# A nanobody against a thymidylate kinase-like protein

An arginine on a target loop stood out at this site: in the starting model, it held the nanobody's CDR3 by both its backbone and an acidic side chain. The target was a thymidylate kinase-like domain-containing protein from Bacillales. Every structure and binding effect here was computed, and none was measured.

Target sequence: MTTRPKQLIIIDGMPGSGKTTCASSAAELLTSRGVANRCILELEENHPLFIRGYEFTSLADEDQAELFTIQLEAVFRRFVEERLGSGDEVTVIESVLFQDAVSCAHHMGMALPELIKLTASLQEILAALNPVLIYFYQPDVEAQWRFICSVRGNEWGPVSLHTDEDFREAAALWSGSQAFVRSVVDVWDIPKLVIENKDYRWAEYKQRVGGFIEEQVINVY

Starting nanobody: QVQLQESGGGLVQAGGSLRLSCAASGSILGIDSMGWYRQAPGKQRELVAVIEGGSTKYADSVKGRFTISRDNAKNTVYLQMDSLRPEDTAVYYCNAQLFSPIIDGYWGQGTQVTVSS

Structure prediction before any mutation:
Amino acid sequence: MTTRPKQLIIIDGMPGSGKTTCASSAAELLTSRGVANRCILELEENHPLFIRGYEFTSLADEDQAELFTIQLEAVFRRFVEERLGSGDEVTVIESVLFQDAVSCAHHMGMALPELIKLTASLQEILAALNPVLIYFYQPDVEAQWRFICSVRGNEWGPVSLHTDEDFREAAALWSGSQAFVRSVVDVWDIPKLVIENKDYRWAEYKQRVGGFIEEQVINVY
Amino acid sequence: QVQLQESGGGLVQAGGSLRLSCAASGSILGIDSMGWYRQAPGKQRELVAVIEGGSTKYADSVKGRFTISRDNAKNTVYLQMDSLRPEDTAVYYCNAQLFSPIIDGYWGQGTQVTVSS
Repeated sequence: MTTRPKQLIIIDGMPGSGKTTCASSAAELLTSRGVANRCILELEENHPLFIRGYEFTSLADEDQAELFTIQLEAVFRRFVEERLGSGDEVTVIESVLFQDAVSCAHHMGMALPELIKLTASLQEILAALNPVLIYFYQPDVEAQWRFICSVRGNEWGPVSLHTDEDFREAAALWSGSQAFVRSVVDVWDIPKLVIENKDYRWAEYKQRVGGFIEEQVINVY
Repeated sequence: QVQLQESGGGLVQAGGSLRLSCAASGSILGIDSMGWYRQAPGKQRELVAVIEGGSTKYADSVKGRFTISRDNAKNTVYLQMDSLRPEDTAVYYCNAQLFSPIIDGYWGQGTQVTVSS
């Protein structure tokens, strides 16, 4: 039996996109097809892609931006090396590349040229795992934050999402980072599925994700 | 970007009180929780109190003596420190945990609290 190349399924998008459920469903599908897999959810204890032991106050500061970049590259390289040496055929990660790493750097004030370089570097590091991307794009960011609060309450996350202005500010912040991320996703030369969530049709999205995984990961002979 | 401004530290006699403030400004939508940590010389930084949504959590060593509170209109958290002891002497740091867990969030510059015998 020939050994298949290692693959990485990246599931990403802004908060409230259903990424955790999508990642769990992907792992279940892989397991049902006899594909050895490891699913690493955003909130996994001792997550291998998180930076610890460093204190950041602003990534507008060039020295802090450099330190952040060096440490993030180091954990991503270590992750890739470990995954290549593992018994798993497929690794599933969710949120960590775009929602967490790239959007966090953007929100913390990293200058655009440095953010572009960081993003390109992480893409290059991950290439050894033959990544595919499932990306949830949110066309109406303000509606998304109102939806999140309607499900989780107004005390979820940011402490001041009560007024129309609060929601406009949330939408402005996340629209900015999502626009940058979408520009990266659009030109990233890997197999990808972009789901634009206009109407929260989760059952339809789940079917499209399953089909993509069958075509791009399971049936790759 | 988020900026954290701390105030209220200083020198106080044992049994006294201090109130620390930490105001968050800038793009605060990335903040999931805010809290206070402290670090005495030669020791590791330890959690003192944190407020997340409607819930509060305290270190056992300060429970009943310290109270964390929040003014959402000002995006400010407070640490009311009563019945202060010499062992409370430390640099107190405000921390804002980001929505993203990729790092340990934002840290303030720290404010010295010194409790004399």

Numbering is sequential along each chain, not by an antibody scheme. Near that arginine, Arg52, the binder's Ile102 and Ile103 lay against a hydrophobic patch that included target Phe50, Phe56 and Phe68. Each variant was made from the best design so far, the baseline, and compared with it.

## 1. L29F/I102V

The binder's Leu29, in CDR1, rested on target Leu161, Glu169 and Ala170, while its Ile102 met target Phe50, Leu72, Asp100, Ala101 and Cys104. With one enlarged and the other shortened, predicted affinity was about the same, and the baseline stayed. Phe29 gave up target Glu169, and Val102 gave up Leu72. New contacts elsewhere, including a hydrogen bond from binder Arg70 to the target's Gly157 backbone, may have compensated.

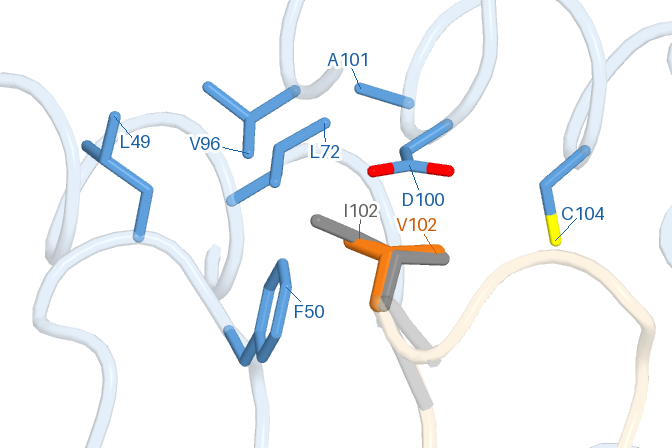
I102V is shown with the old side chain gray, the new one orange, and target residues including Phe50, Leu72 and Cys104 blue. Throughout, dashed lines are the polar contacts of just the one model drawn; the discussion ignores those that don't recur across predictions.

## 2. G54R

This mutation put a long, positive side chain in CDR2, where Gly54 had only grazed target Glu155. The calculation had no real preference, so glycine remained. The arginine found no lasting partner on the target, which suggested that a nearby acid was not enough to secure a salt bridge.

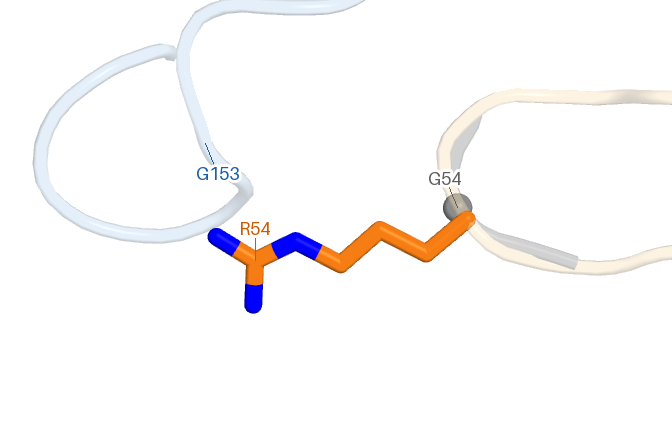
G54R appears near target Gly153, with the old binder laid onto the new pose.

## 3. G105L

In CDR3, Gly105 made only glancing contact with target Phe56. When it became leucine, predicted affinity fell, and the mutation was dropped. The variant could not be placed confidently on the target, so no contacts explained the loss.

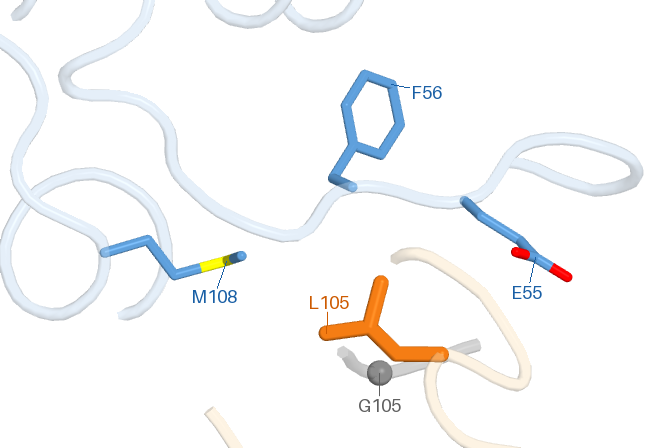
G105L is shown with target Glu55, Phe56 and Met108.

## 4. G105F

The same glycine next became phenylalanine, whose ring could in principle stack with target Phe56. This variant was predicted to bind worse and was set aside. It too lacked a reliable pose. Perhaps there was little room, or the loop needed a backbone shape that glycine adopts most easily.

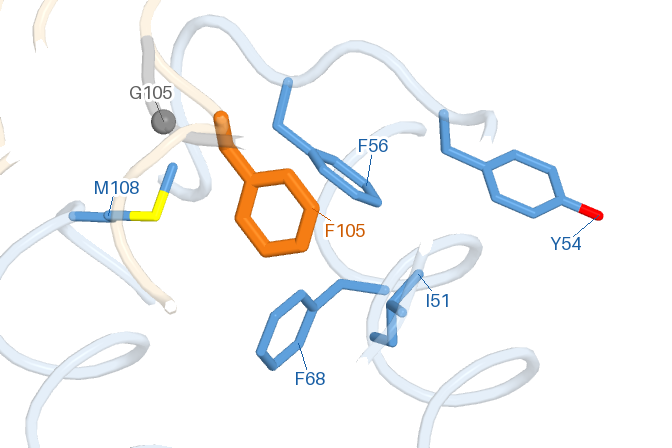
G105F is laid onto the earlier pose, among target residues including Tyr54, Phe56 and Phe68.

## 5. I102V

Here the binder's Ile102 was shortened on its own, in the pocket lined by target Phe50, Leu72 and Cys104. Predicted affinity held roughly level, and isoleucine stayed. Valine kept the backbone hydrogen bond with target Ile51 but lost the one to Arg52, along with the Leu72 contact, while binder Leu29 picked up target Leu173. Reaching Leu72 was apparently not essential.

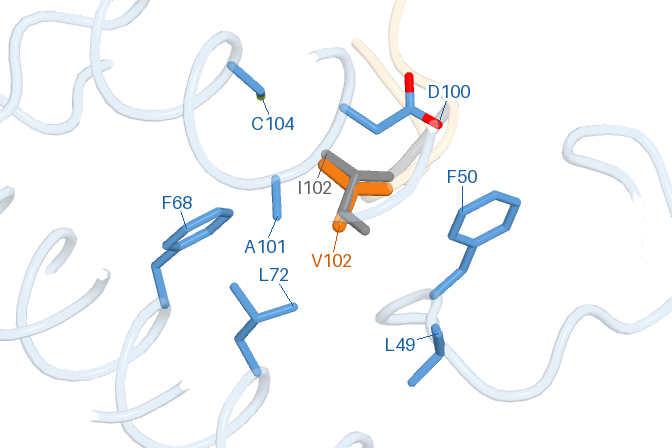
I102V is shown among target residues including Phe50, Leu72, Asp100 and Cys104.

## 6. S27Y/Y106E

Ser27 in CDR1 lay against target Leu173, and Tyr106 in CDR3 against target Thr57 and Met108. Exchanging them for tyrosine and glutamate was disfavored by the calculation, and neither was kept. No trustworthy pose emerged. Replacing a ring with a charge beside methionine could have been costly, but so could the added bulk in CDR1, and the pair left that unresolved.

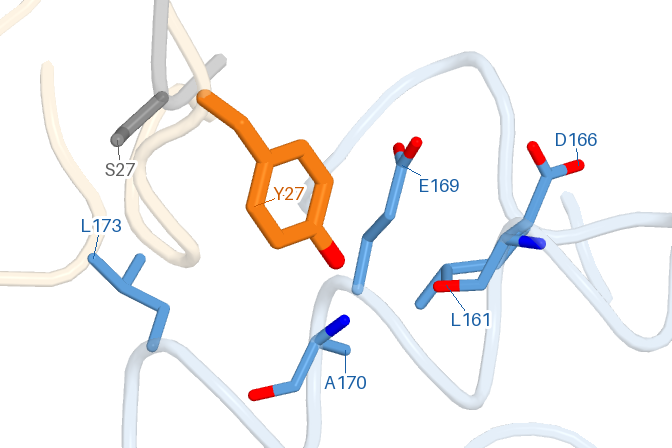
S27Y is overlaid on the earlier pose, near target Leu161, Glu169 and Leu173.

## 7. F99W

The binder's Phe99, in CDR3, leaned on target Pro15 and Trp156. With tryptophan there, predicted affinity rose, and this variant became the baseline. The larger ring lay against a different set of target residues: Gln99, Ser103, Cys104, His107 and Trp174. Binder Arg70 also gained packing and a hydrogen bond at target Gly157, and binder Ser100 met target Cys104. The broad indole probably filled this helix-lined space more completely than a phenyl ring could.

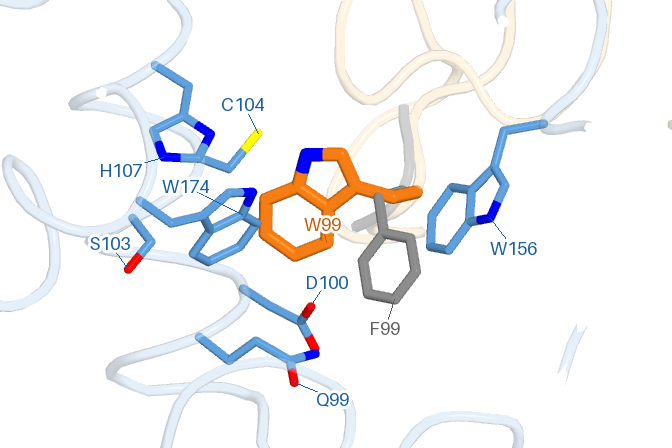
F99W is shown with target residues including Cys104, His107, Trp156 and Trp174.

## 8. G105L

With Trp99 now in the binder, leucine was tried again at Gly105, on the fringe of target Phe56. Predicted affinity decreased sharply, and glycine was retained. No dependable pose was found. Improving another part of CDR3 had evidently not made this position tolerant of leucine.

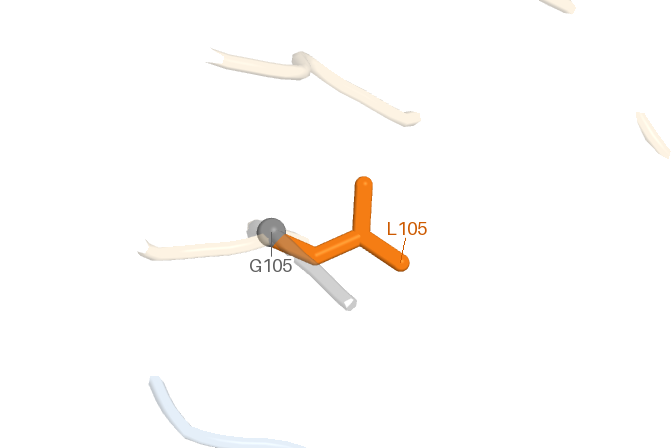
G105L is laid onto the earlier pose, with no target residue close enough to draw.

## 9. G30I

Gly30, in CDR1, had no consistent contact with the target. Isoleucine in its place was favored by the calculation and joined Trp99 in the baseline. The new side chain reached target His107 and Trp174, both also touched by binder Trp99, so it plausibly extended the same nonpolar cluster. Elsewhere, binder Asn72 gained contact with target Val159, while binder Arg70 and Ser100 lost their recently acquired packing.

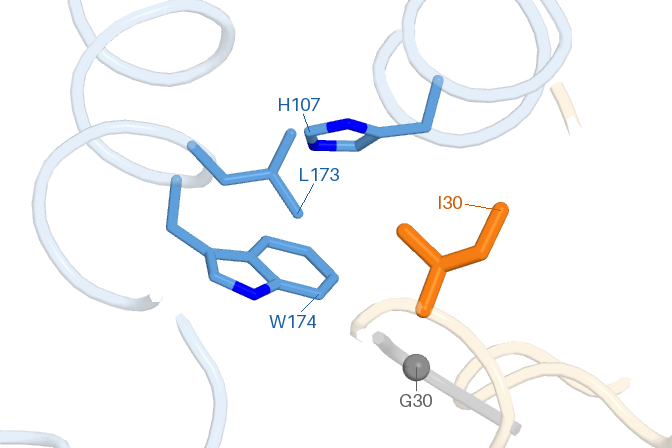
G30I appears beside target His107, Leu173 and Trp174.

## 10. W99S

Small, polar serine replaced the binder's Trp99, which sat against target Ser103, Cys104, His107 and Trp174. The variant was predicted to bind far worse, so tryptophan stayed. Serine merely brushed target Glu42 and Trp174. Other losses included a salt bridge from binder Asp32 to target Arg152 and the hydrogen bond from the binder's Ile102 backbone to target Arg52. The ring seemed both to fill space and to steady the surrounding loops.

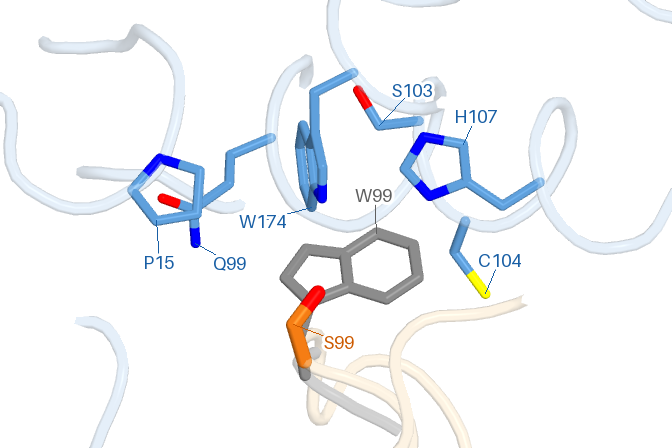
W99S is shown with target residues including Ser103, Cys104, His107 and Trp174.

## 11. G53D/S100D

Aspartates went in at Gly53 of CDR2, which skimmed target Glu155, and Ser100 of CDR3, which touched and hydrogen-bonded to target Asp100. Predicted affinity fell steeply, and the pair was discarded. The model offered no convincing pose. Repulsion was a reasonable suspect, since each new acid was introduced near a target acid, but neither mutation could be blamed individually.

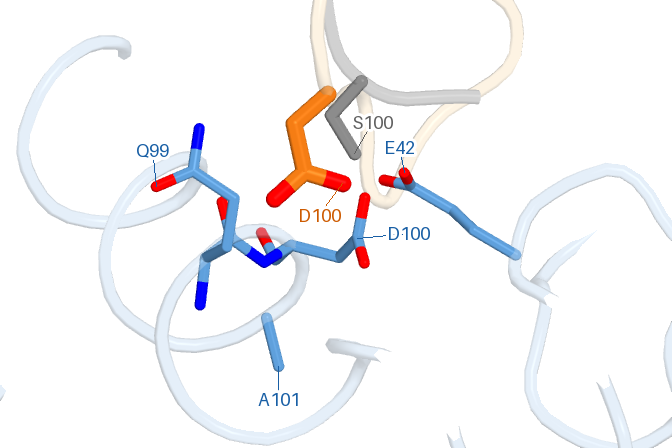
S100D is placed on the earlier pose, near target Glu42, Gln99, Asp100 and Ala101.

## 12. I103V

Ile103 of CDR3 nestled among target Ile51, Phe56, Phe68 and Met108. Trimming it to valine left predicted affinity essentially unchanged, and the baseline stood. Valine reached all the same partners, although binder Ile102 lost contact with target Ala101. Either branched side chain appeared sufficient for this patch.

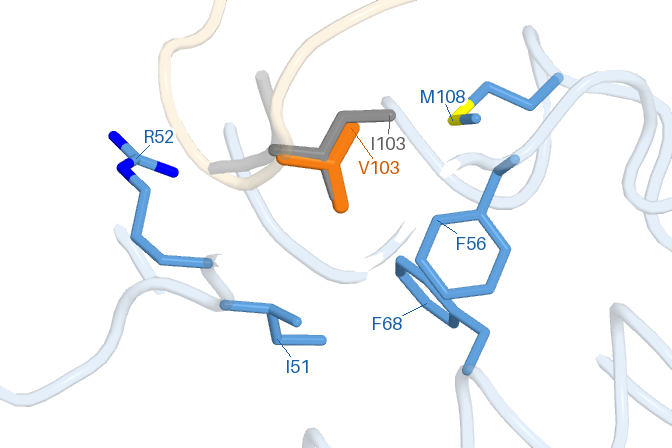
I103V is shown with target Ile51, Arg52, Phe56, Phe68 and Met108.

## 13. I102T/I103V

That valine was now paired with threonine at binder position 102, where isoleucine had contacted target Phe50, Leu72, Asp100, Ala101 and Cys104. Predicted affinity increased, and both mutations entered the baseline.

Thr102 kept the backbone bonds to target Ile51 and Arg52, sat against Phe68, Ala101 and Cys104, and added hydrogen bonds to the target backbone at Asp100 and Ala101. Val103 retained its partners. In CDR1, the backbones of Leu29 and Ile31 gained hydrogen bonds to target Trp174 and Trp156, respectively. Since I103V alone had been neutral, threonine was the likelier contributor, its hydroxyl satisfying polar backbone groups in an otherwise greasy pocket.

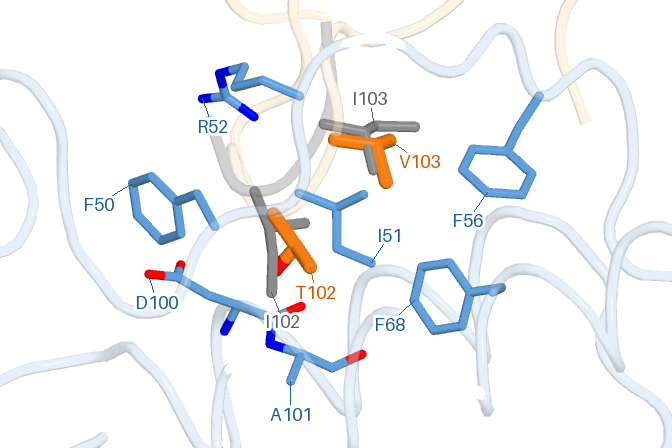
I102T/I103V is shown among target residues including Ile51, Phe68, Asp100 and Ala101.

## 14. P101Y

The binder's Pro101, in CDR3, touched target Glu42, Phe50 and Asp100, with its backbone bonded to Arg52. A tyrosine variant was predicted to bind about equally well and was not adopted. Tyr101 added contact with target Leu43 and traded packing on Asp100 for a backbone hydrogen bond. Neighboring contacts also shifted, apparently with no net benefit.

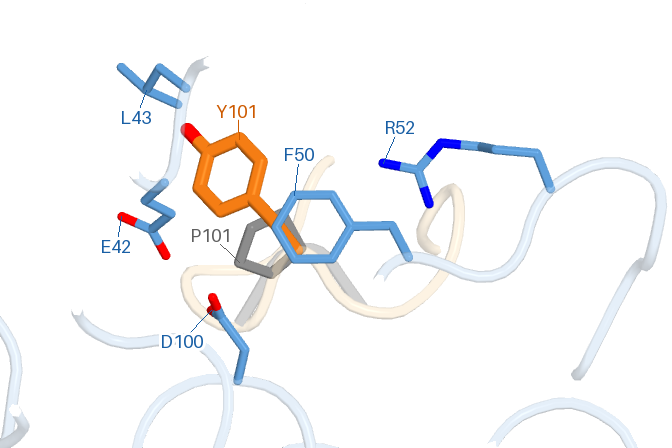
P101Y appears with target Glu42, Leu43, Phe50, Arg52 and Asp100.

## 15. G105Q

Flexible, polar glutamine replaced binder Gly105, still in marginal contact with target Phe56. The calculation strongly disfavored it, and the baseline was unchanged. Once more, the pose was too uncertain to read. With aliphatic, aromatic and polar replacements all disfavored, size or backbone geometry seemed a better explanation than polarity.

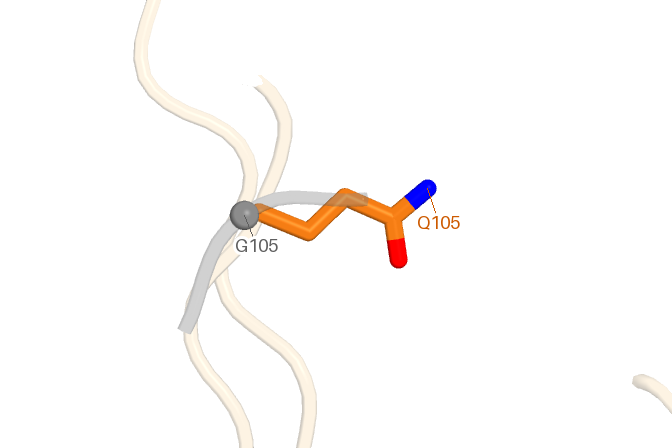
G105Q is overlaid on the earlier pose, with no target residue near enough to show.

## 16. S33N

Ser33 in CDR1, which scarcely reached target Gly157, became asparagine. Predicted affinity hardly moved, and serine was kept. Asparagine made the same faint contact, so this position probably contributed little with either side chain.

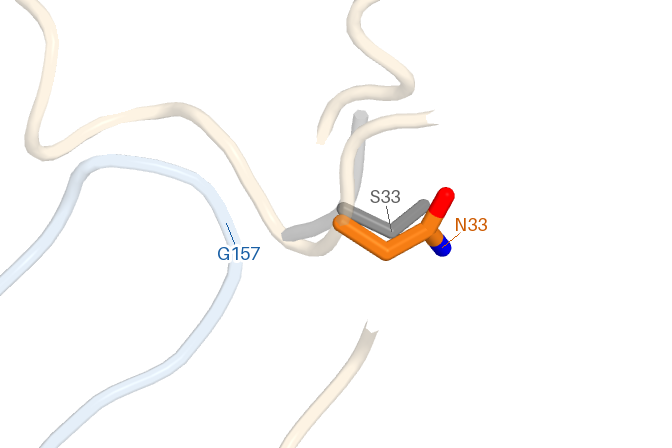
S33N is shown beside target Gly157.

## 17. T102V

This mutation swapped a hydroxyl for a methyl group at binder Thr102, which hydrogen-bonded to the target backbone at Asp100 and Ala101. Predicted affinity decreased, and threonine stayed. Valine contacted target Phe50, Asp100 and Cys104 and kept the backbone bond with Ile51, but lost the other hydrogen bonds. The CDR1 backbone bonds to target Trp174 and Trp156 also disappeared. Because valine and threonine are nearly the same shape, and valine had earlier matched isoleucine, the comparison pointed to the hydroxyl as threonine's advantage.

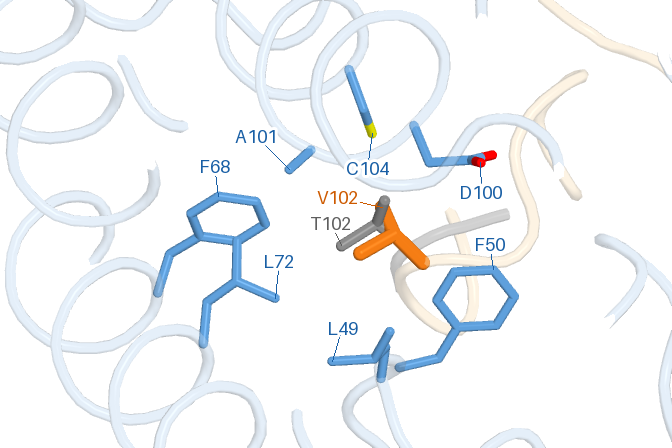
T102V is shown among target residues including Phe50, Asp100, Ala101 and Cys104.

## The final design and what the target wanted

The best design was variant 13, carrying G30I/F99W/I102T/I103V. It was predicted to bind far better than the starting nanobody, with moderate confidence in the modelled interface.

Final sequence: QVQLQESGGGLVQAGGSLRLSCAASGSILIIDSMGWYRQAPGKQRELVAVIEGGSTKYADSVKGRFTISRDNAKNTVYLQMDSLRPEDTAVYYCNAQLWSPTVDGYWGQGTQVTVSS

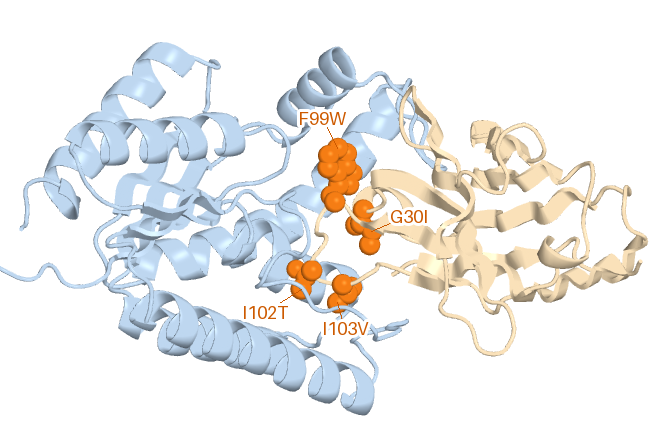
The whole final complex is shown with the target pale blue, the binder pale orange, and side chains that differ from the start as orange spheres.

The predictions favored an interface carried by CDR3. At binder position 99 they preferred a large aromatic, tryptophan, whose neighbors shifted between models and finally comprised target Pro15, Trp145, Arg152, Trp156 and Trp174. At 102 they preferred threonine, able to pack while hydrogen-bonding to the target backbone. Position 103 accepted isoleucine or valine, and 101 proline or tyrosine. In CDR1, hydrophobic isoleucine at 30, beside target His107, was favored over glycine. Salt bridges from binder Asp104 to target Arg52 and from binder Arg45 to target Glu55 appeared at both start and finish, but went untested.

The calculations argued against replacing binder Gly105, shrinking Trp99 to serine, or removing the Thr102 hydroxyl. They also disfavored S27Y/Y106E and the acidic G53D/S100D, each judged only as a pair. Overall, they favored a binder that filled the space beside target Trp174, offered a hydroxyl to the backbone at target Asp100 and Ala101, and kept its CDR3 glycine.